Scientist: The target is the NIF system FeS cluster assembly NifU N-terminal domain-containing protein from the Terrabacteria group.

Target sequence: MSAYSDLVRDHFESPRNAGEIADADAVGYQTNPVCGDTMRLTLRMDDERIVAARFQTSGCPAAIAASSVCTEMIRGLSLEQAEALTRDDYTTALGGLPASKMHCSVLAADTVRAAAADYRSRNWP

Starting minibinder sequence: MEIRIRDGNLLYIYRKMEDIYYMAIYDSETENYFRLKVVDNKATLYYDRPDSTEGVEFDFPAENEEEIRRKGFAVVREAYEAQKALERQ

Predicted structure:
């Protein structure tokens, strides 16, 4: 019996928004130093709002699923709203994660923050 | 870039992310998942389970992307077949 929820398996087997945005307005890139999971997030921005997000993730099913659901959850949000999403928000959206895989939701949250920082560095006054 | 090819219960995944190459086999029936991460002529083969991830690192010399992909899928397929054989016991 799988410890992964149906939502994790769905997002892993059929990821949403996989790939990258050419000439992206922001790029987030994070690696978990313990397990080597790596997420790259590219954003299209319109007036401080995220209008498209794509991901490339190397990692376990939980890492890929967290990346996938992350791109859906942040679409339409401002960067401040996206940065306010926590590890627990992504975990809940996936119907839970095994205790040993909670770091996969941390990776998604950290990557969003990295993308927001990258956007601000490109657009500082 | 990512390519996913489904063959029955098996999902083959290839992904290139900058200088990182990822080759994997997932069996939707058993949920066995083997993935190979290749960077700078080193590979880590992961056996992923919901409650743990076990990895083994080894040298992986290759001259180009085609060789990485071909040799990488050979590695993950061999690991998958070995685990499948054990589970038939």
């Amino acid at each position: 019996m799988s410890a992964y929820s149906d939502l994790v398996r769905d997002h892993f087997e059929s990821p949403r928004n996989a790939g990258e945005i050419a000439d992206a307005d922001a790029v987030g890139y994070q690696t978990n130093p313990v397990c080597g999971d790596t997420m790259r997030l590219t954003l299209r921005m319109d007036d401080e709002r995220i209008v498209a997000a794509r991901f490339q993730t190397s990692g376990c099913p939980a890492a890929i699923a967290a990346s996938s659901v992350c791109t859906e959850m942040i679409r339409g949000l401002s960067l401040e709203q996206a940065e306010a999403l926590t590890r627990d928000d992504y975990t809940t959206a996936l119907g839970g994660l095994p205790a040993s895989k909670m770091h996969c939701s941390v990776l998604a949250a950290d990557t969003v923050r990295a993308a927001a920082a990258d956007y601000r560095s490109r657009n500082w006054p | 870039m990512e390519i996913r090819i489904r063959d029955g219960n098996l999902l083959y995944i290839y992904r290139k992310m900058e200088d990182i190459y990822y080759m994997a086999i997932y069996d939707s029936e058993t949920e066995n998942y083997f993935r190979l991460k290749v960077v700078d002529n080193k590979a880590t083969l992961y056996y992923d389970r919901p409650d743990s991830t076990e990895g083994v690192e080894f040298d992986f010399p290759a001259e180009n992307e085609e060789e990485i992909r071909r040799k990488g899928f050979a590695v993950v397929r061999e690991a998958y077949e070995a685990q499948k054989a054990l589970e038939r016991q």

Colleague: All structures and outcomes here come from comparing predicted complexes, so they are computed rather than measured.

Scientist: What does Arg15Leu do, on the binder's second strand?

Colleague: The arginine lies against target Thr57 and hydrogen-bonds to its backbone. The mutant is predicted to bind far better and becomes the baseline. Leucine gives up that bond but covers target Gln56, Thr57 and Ser58, while binder Met17 reaches target Tyr29. A compact nonpolar side chain probably fits this strand better than a long, charged one.

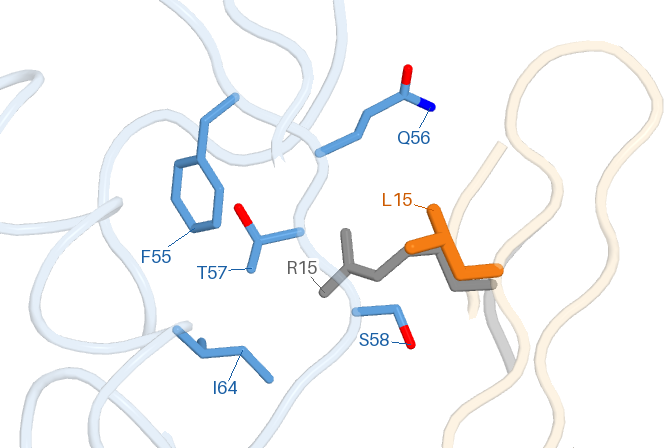
Arg15Leu beside target Gln56, Thr57 and Ser58, with the old side chain gray, the new one orange and target residues blue. Here and below, any dashes link polar atoms that lie close in one sampled model; a bond that most other predictions lack is treated as absent in the text.

Scientist: What about Tyr33Glu, on the fourth strand?

Colleague: The tyrosine contacts target Phe12, Gly59, Cys60 and Pro61, with a hydrogen bond to the Gly59 backbone. Predicted binding is about the same, so the baseline stays. Glutamate only grazes that patch, but binder Tyr26 picks up target Pro61, and binder Glu31 picks up target Ala3 and Tyr4, which may compensate.

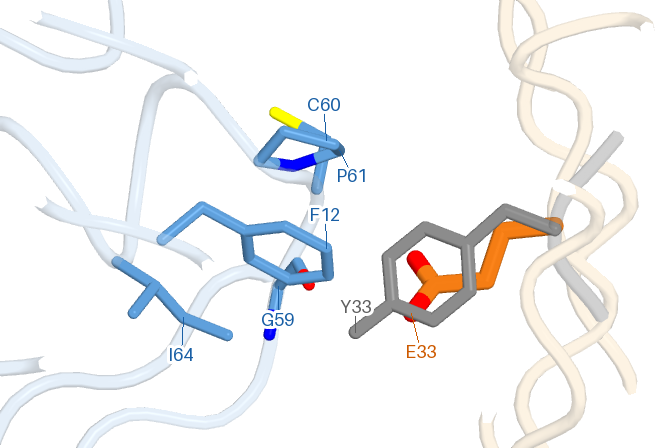
Tyr33Glu with target Phe12, Gly59, Cys60 and Pro61.

Scientist: And Arg49His, on the fifth strand?

Colleague: The arginine's backbone hydrogen-bonds to target Lys101. This substitution is computed to be unfavorable. Histidine makes no lasting contact with the target. Since the lost bond comes from the main chain, the side chain may matter indirectly, by positioning this part of the binder.

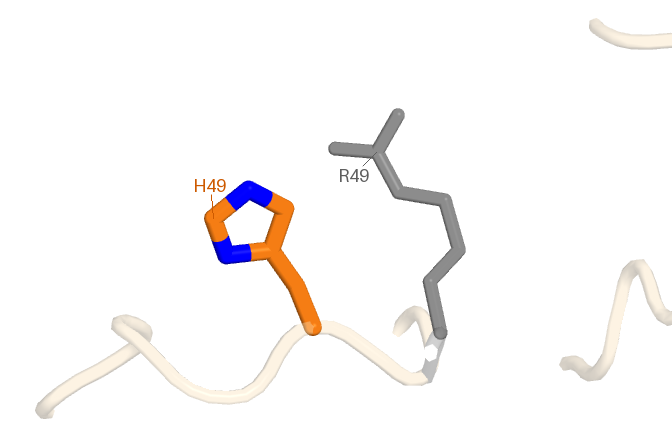
Arg49His, with the old binder laid onto the new pose.

Scientist: How do Leu11Val and Arg35Lys fare together?

Colleague: Binder Leu11, on the second strand, touches target Phe12. Binder Arg35, on the fourth, forms a salt bridge with target Asp37 and rests against Gly59. The pair is predicted to impair binding greatly. Valine loses Phe12, and lysine keeps the bridge but loses Gly59. The bridge from binder Glu18 to target Arg40 also disappears. Both smaller side chains may loosen the fit, though their effects can't be separated.

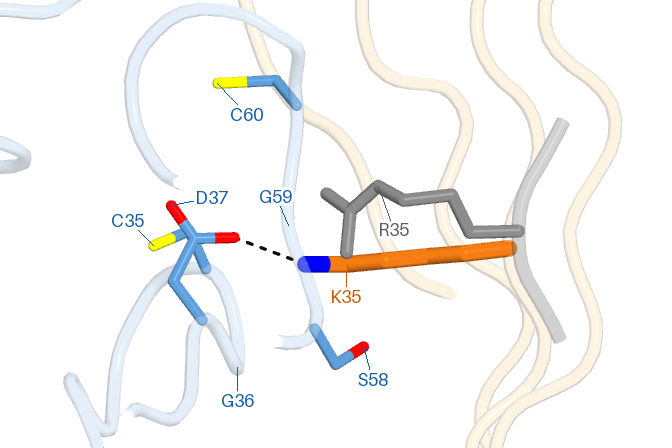
Arg35Lys near target Cys35, Asp37 and Gly59.

Scientist: What happens with Met23Phe on the third strand and Arg69Lys in the helix?

Colleague: Neither original residue has a consistent contact with the target. Computed binding is essentially unchanged. The replacements make none either, which probably explains why they are tolerated.

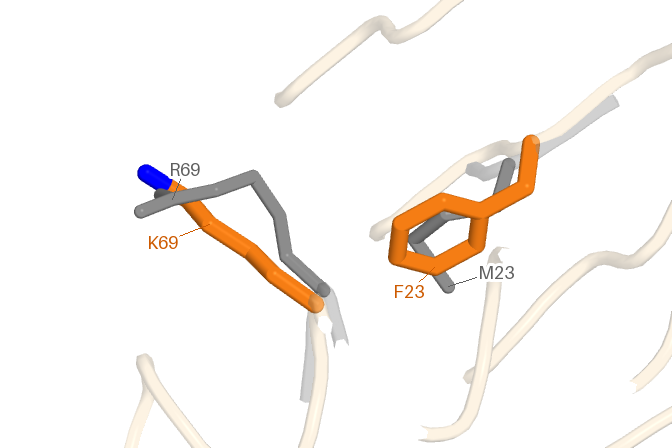
Met23Phe and Arg69Lys in the binder.

Scientist: Take Ile13Leu with Glu31Gln.

Colleague: Binder Ile13, on the second strand, sits against target Phe12, while binder Glu31, on the fourth, only skims target Ala3, Tyr4 and Arg9. This mutant is predicted to bind worse. Both replacements keep much the same contacts, so these don't explain the result. Altered branching beside Phe12 or the loss of negative charge near Arg9 could contribute.

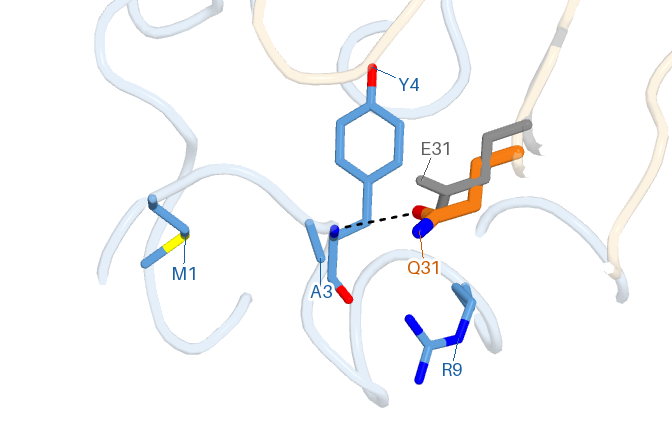
Glu31Gln beside target Ala3, Tyr4 and Arg9.

Scientist: What about Lys16Arg with Ile68Ala?

Colleague: Binder Lys16, on the second strand, brushes target Gln56, and binder Ile68, in the helix, has no regular partner on the target. The combination is computed to be neutral. Arginine keeps the charge and the faint contact, and alanine stays out of the interface, so there is probably little for the target to respond to.

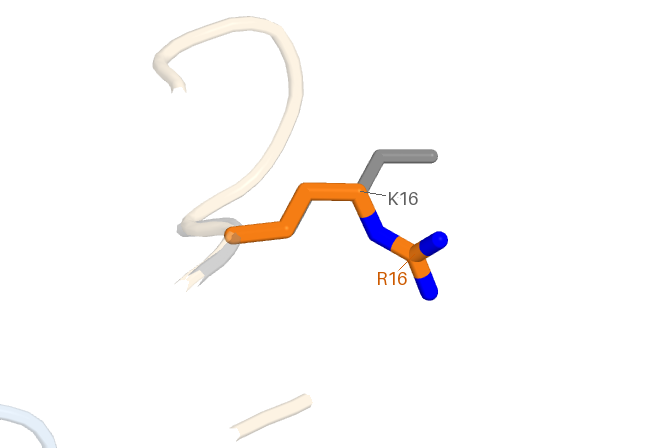
Lys16Arg in the binder.

Scientist: And Glu2Ile on the first strand, with Ser52Gln on the sixth?

Colleague: The glutamate lightly touches target Ala18, as the serine does target Ser100 and Lys101. Together the substitutions are predicted to impair binding. Neither new residue holds a contact, and salt bridges vanish from binder Glu18 to target Arg40 and from binder Asp48 to target Lys101. Those indirect losses may be the cost, but neither substitution can be singled out.

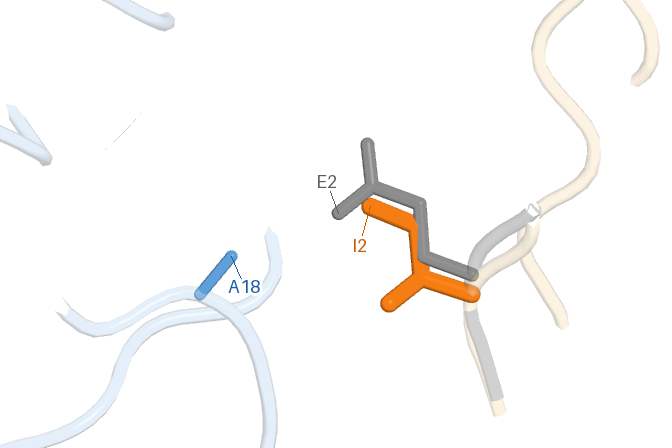
Glu2Ile near target Ala18.

Scientist: What does Glu18Gln do, in the loop after the second strand?

Colleague: The glutamate forms a salt bridge with target Arg40. Predicted binding hardly moves, and the baseline still carries only Arg15Leu. Glutamine makes just glancing contact with target Tyr29 and Arg40. The bridge seems to add little on its own, perhaps because water competes for both charges.

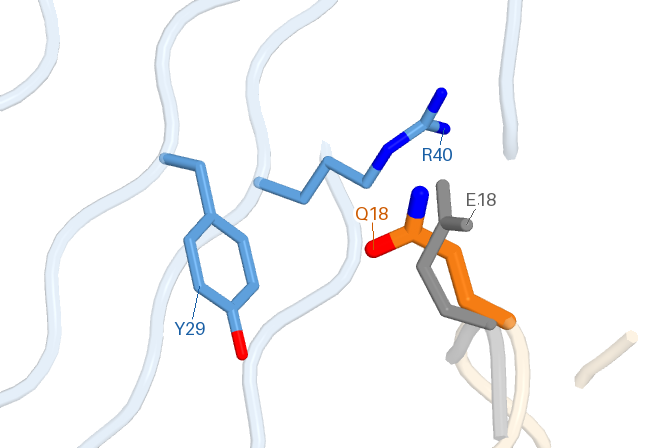
Glu18Gln with target Tyr29 and Arg40.

Scientist: How about Tyr26Trp, on the third strand?

Colleague: The tyrosine leans against target Phe12. The mutant is predicted to bind better, so Trp26 joins Leu15 in the baseline. Tryptophan spans target Tyr4, Phe12, Glu13 and Pro61 and hydrogen-bonds to Glu13, while binder Glu31 gains a salt bridge with target Arg9. The larger ring likely fills this mostly nonpolar patch more fully while offering its NH to the acid.

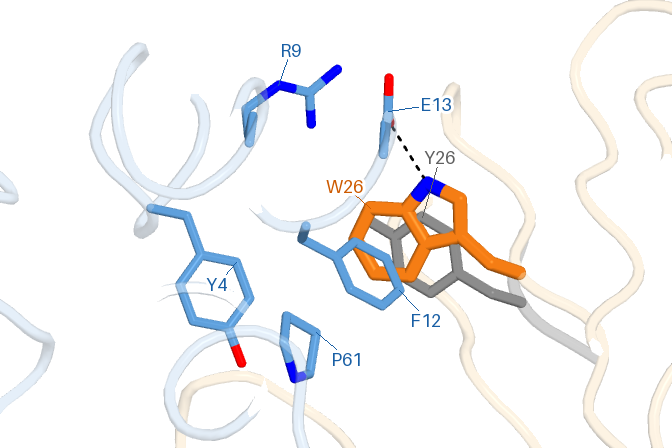
Tyr26Trp among target Tyr4, Phe12, Glu13 and Pro61.

Scientist: What comes of Trp26Ile together with Asp51His?

Colleague: The tryptophan has the contacts just described, and binder Asp51, in a loop, grazes target Ser100. This pair is computed to be strongly unfavorable. Isoleucine retains only target Phe12 and Pro61, histidine brushes target Val34, and the binder shifts on the target. Losing the broad ring and its hydrogen bond is a plausible cause, although the loop substitution may share the blame.

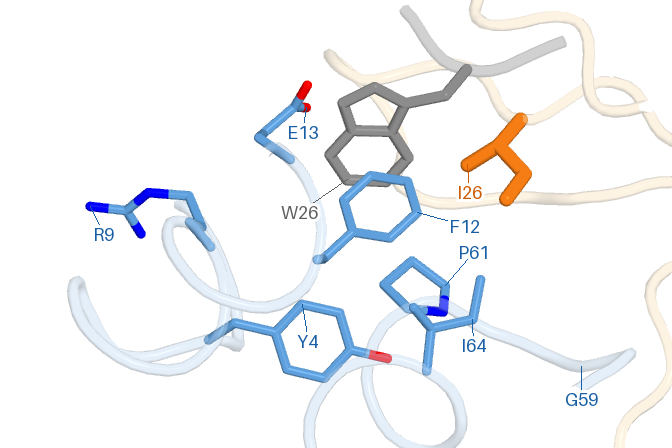
Trp26Ile with target Tyr4, Phe12, Glu13 and Pro61.

Scientist: And Leu15Gln, on the second strand?

Colleague: The leucine covers target Gln56, Thr57 and Ser58. With glutamine, the design is predicted to bind worse, so leucine stays. Glutamine touches Ser58 and hydrogen-bonds to the Thr57 backbone, as arginine does, while binder Met17 and Glu18 lose target Tyr29. Both polar residues trail leucine, suggesting that nonpolar coverage here is worth more than that bond.

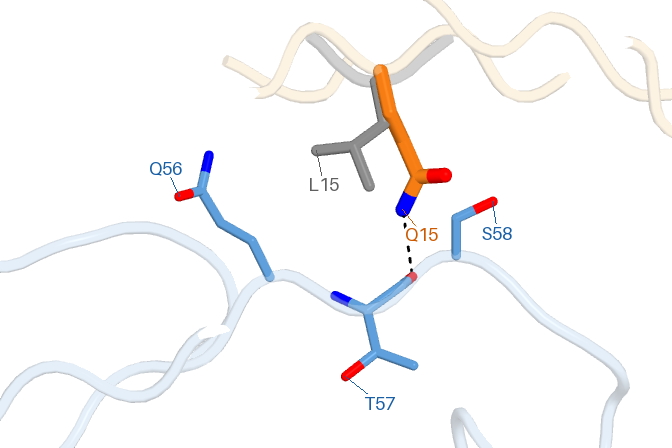
Leu15Gln beside target Gln56, Thr57 and Ser58.

Scientist: What about Tyr22Met with Pro50Trp?

Colleague: Binder Tyr22, on the third strand, touches target Ser58. Binder Pro50, in a loop, contacts target Ala3 and Tyr4, and its backbone hydrogen-bonds to target Ser100. The pair is predicted to improve binding, and both enter the baseline. Methionine keeps Ser58, while tryptophan keeps the proline's contacts and adds target Pro98. Binder Tyr46 also gains a hydrogen bond to the backbone of target Cys35. The added contacts may help, but this mutant can't assign the credit.

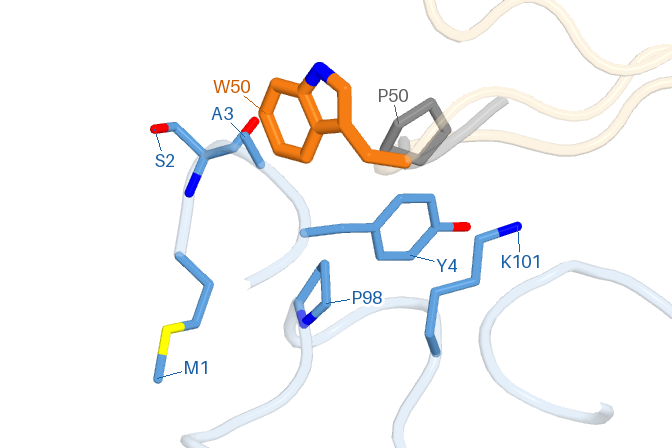
Pro50Trp near target Ala3, Tyr4 and Pro98.

Scientist: What does Trp50Ser do in that loop?

Colleague: The tryptophan lies against target Ala3, Tyr4 and Pro98. Binding is predicted to stay about level, and the baseline keeps Trp50. Serine retains Tyr4 and the backbone bond to target Ser100, so the large ring appears dispensable. The preceding gain might instead come from binder Met22 or from removing the proline.

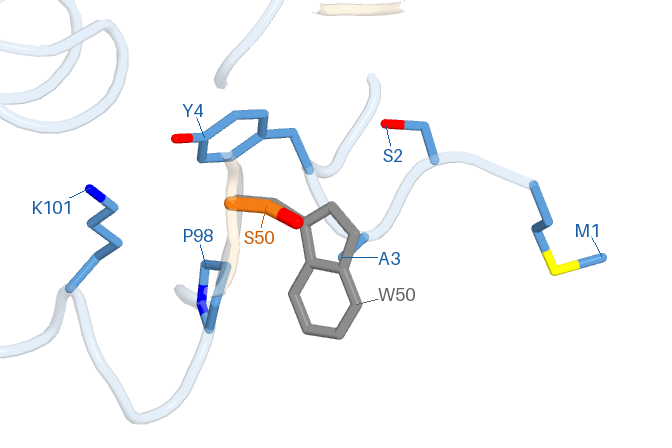
Trp50Ser near target Ala3, Tyr4 and Pro98.

Scientist: How do Met17Leu and Glu18Tyr fare, where the second strand runs into a loop?

Colleague: The methionine contacts target Tyr29, Thr38, Arg40 and Gln56, and the glutamate touches Tyr29 and pairs with Arg40. There is no real change in computed binding, so neither is adopted. Leucine loses Thr38 but keeps the rest, and tyrosine touches both of the glutamate's partners, trading the salt bridge for a hydrogen bond. Similar coverage seems to suffice without the charge.

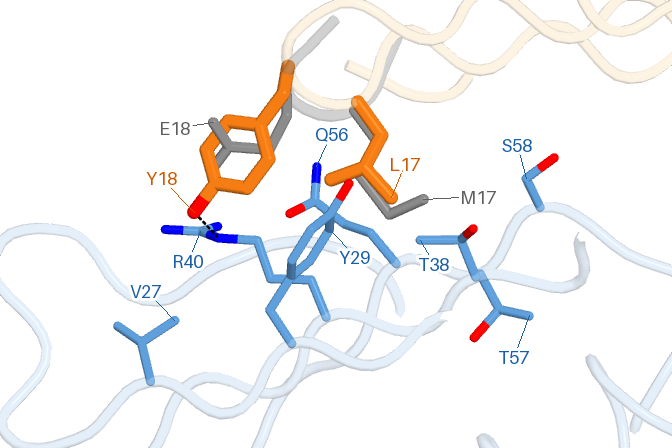
Met17Leu and Glu18Tyr with target Tyr29, Thr38, Arg40 and Gln56.

Scientist: And Ser52Glu, on the sixth strand?

Colleague: In this baseline, the serine's backbone hydrogen-bonds to target Lys101. The mutant is predicted to bind about equally well, so serine stays. Glutamate forms a salt bridge with Lys101 and a hydrogen bond to target His103, but binder Arg49 loses its bond to Lys101, and binder Asp48 and Trp50 lose target Cys60 and Ala3, respectively. The gains and losses may cancel.

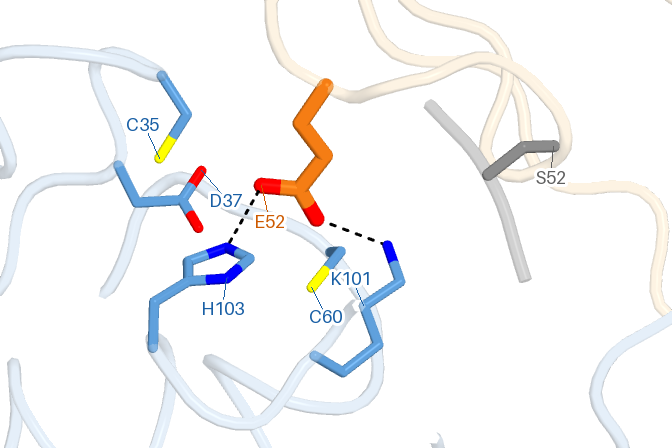
Ser52Glu near target Lys101 and His103, with the old binder laid onto the new pose.

Scientist: Which design comes out best overall?

Colleague: The one carrying Arg15Leu, Tyr22Met, Tyr26Trp and Pro50Trp. It is predicted to bind far better than the start, with a confidently modelled interface.

Its sequence: MEIRIRDGNLLYIYLKMEDIYMMAIWDSETENYFRLKVVDNKATLYYDRWDSTEGVEFDFPAENEEEIRRKGFAVVREAYEAQKALERQ

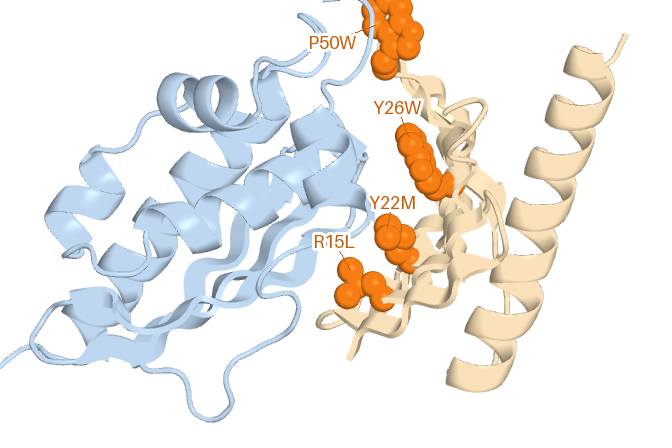
The whole final complex, with the target pale blue, the binder pale orange and side chains that differ from the start as orange spheres.

Scientist: So what does this target want from a binder?

Colleague: The predictions most clearly favor two features. One is a nonpolar side chain such as leucine at binder position 15, lying along target Gln56 to Ser58. The other is a broad aromatic ring with a hydrogen-bond donor at position 26, reaching target Phe12, Glu13 and Pro61. They also favor keeping binder Arg49, whose backbone meets target Lys101. Binder Met22 and Trp50 are favored as a pair, though serine serves about as well at 50.

Binder positions 17 and 18 cover target Tyr29 and Arg40 and accept more than one chemistry, and position 33 tolerates losing its ring. A salt bridge alone is a poor guide, since removing one at 18 or adding one at 52 leaves predicted binding about level.

The predictions argue against arginine or glutamine at 15 and histidine at 49. With less certainty, because those substitutions come in pairs, they also disfavor shrinking binder Trp26, Leu11 or Arg35, and combining Ile13Leu with Glu31Gln or Glu2Ile with Ser52Gln.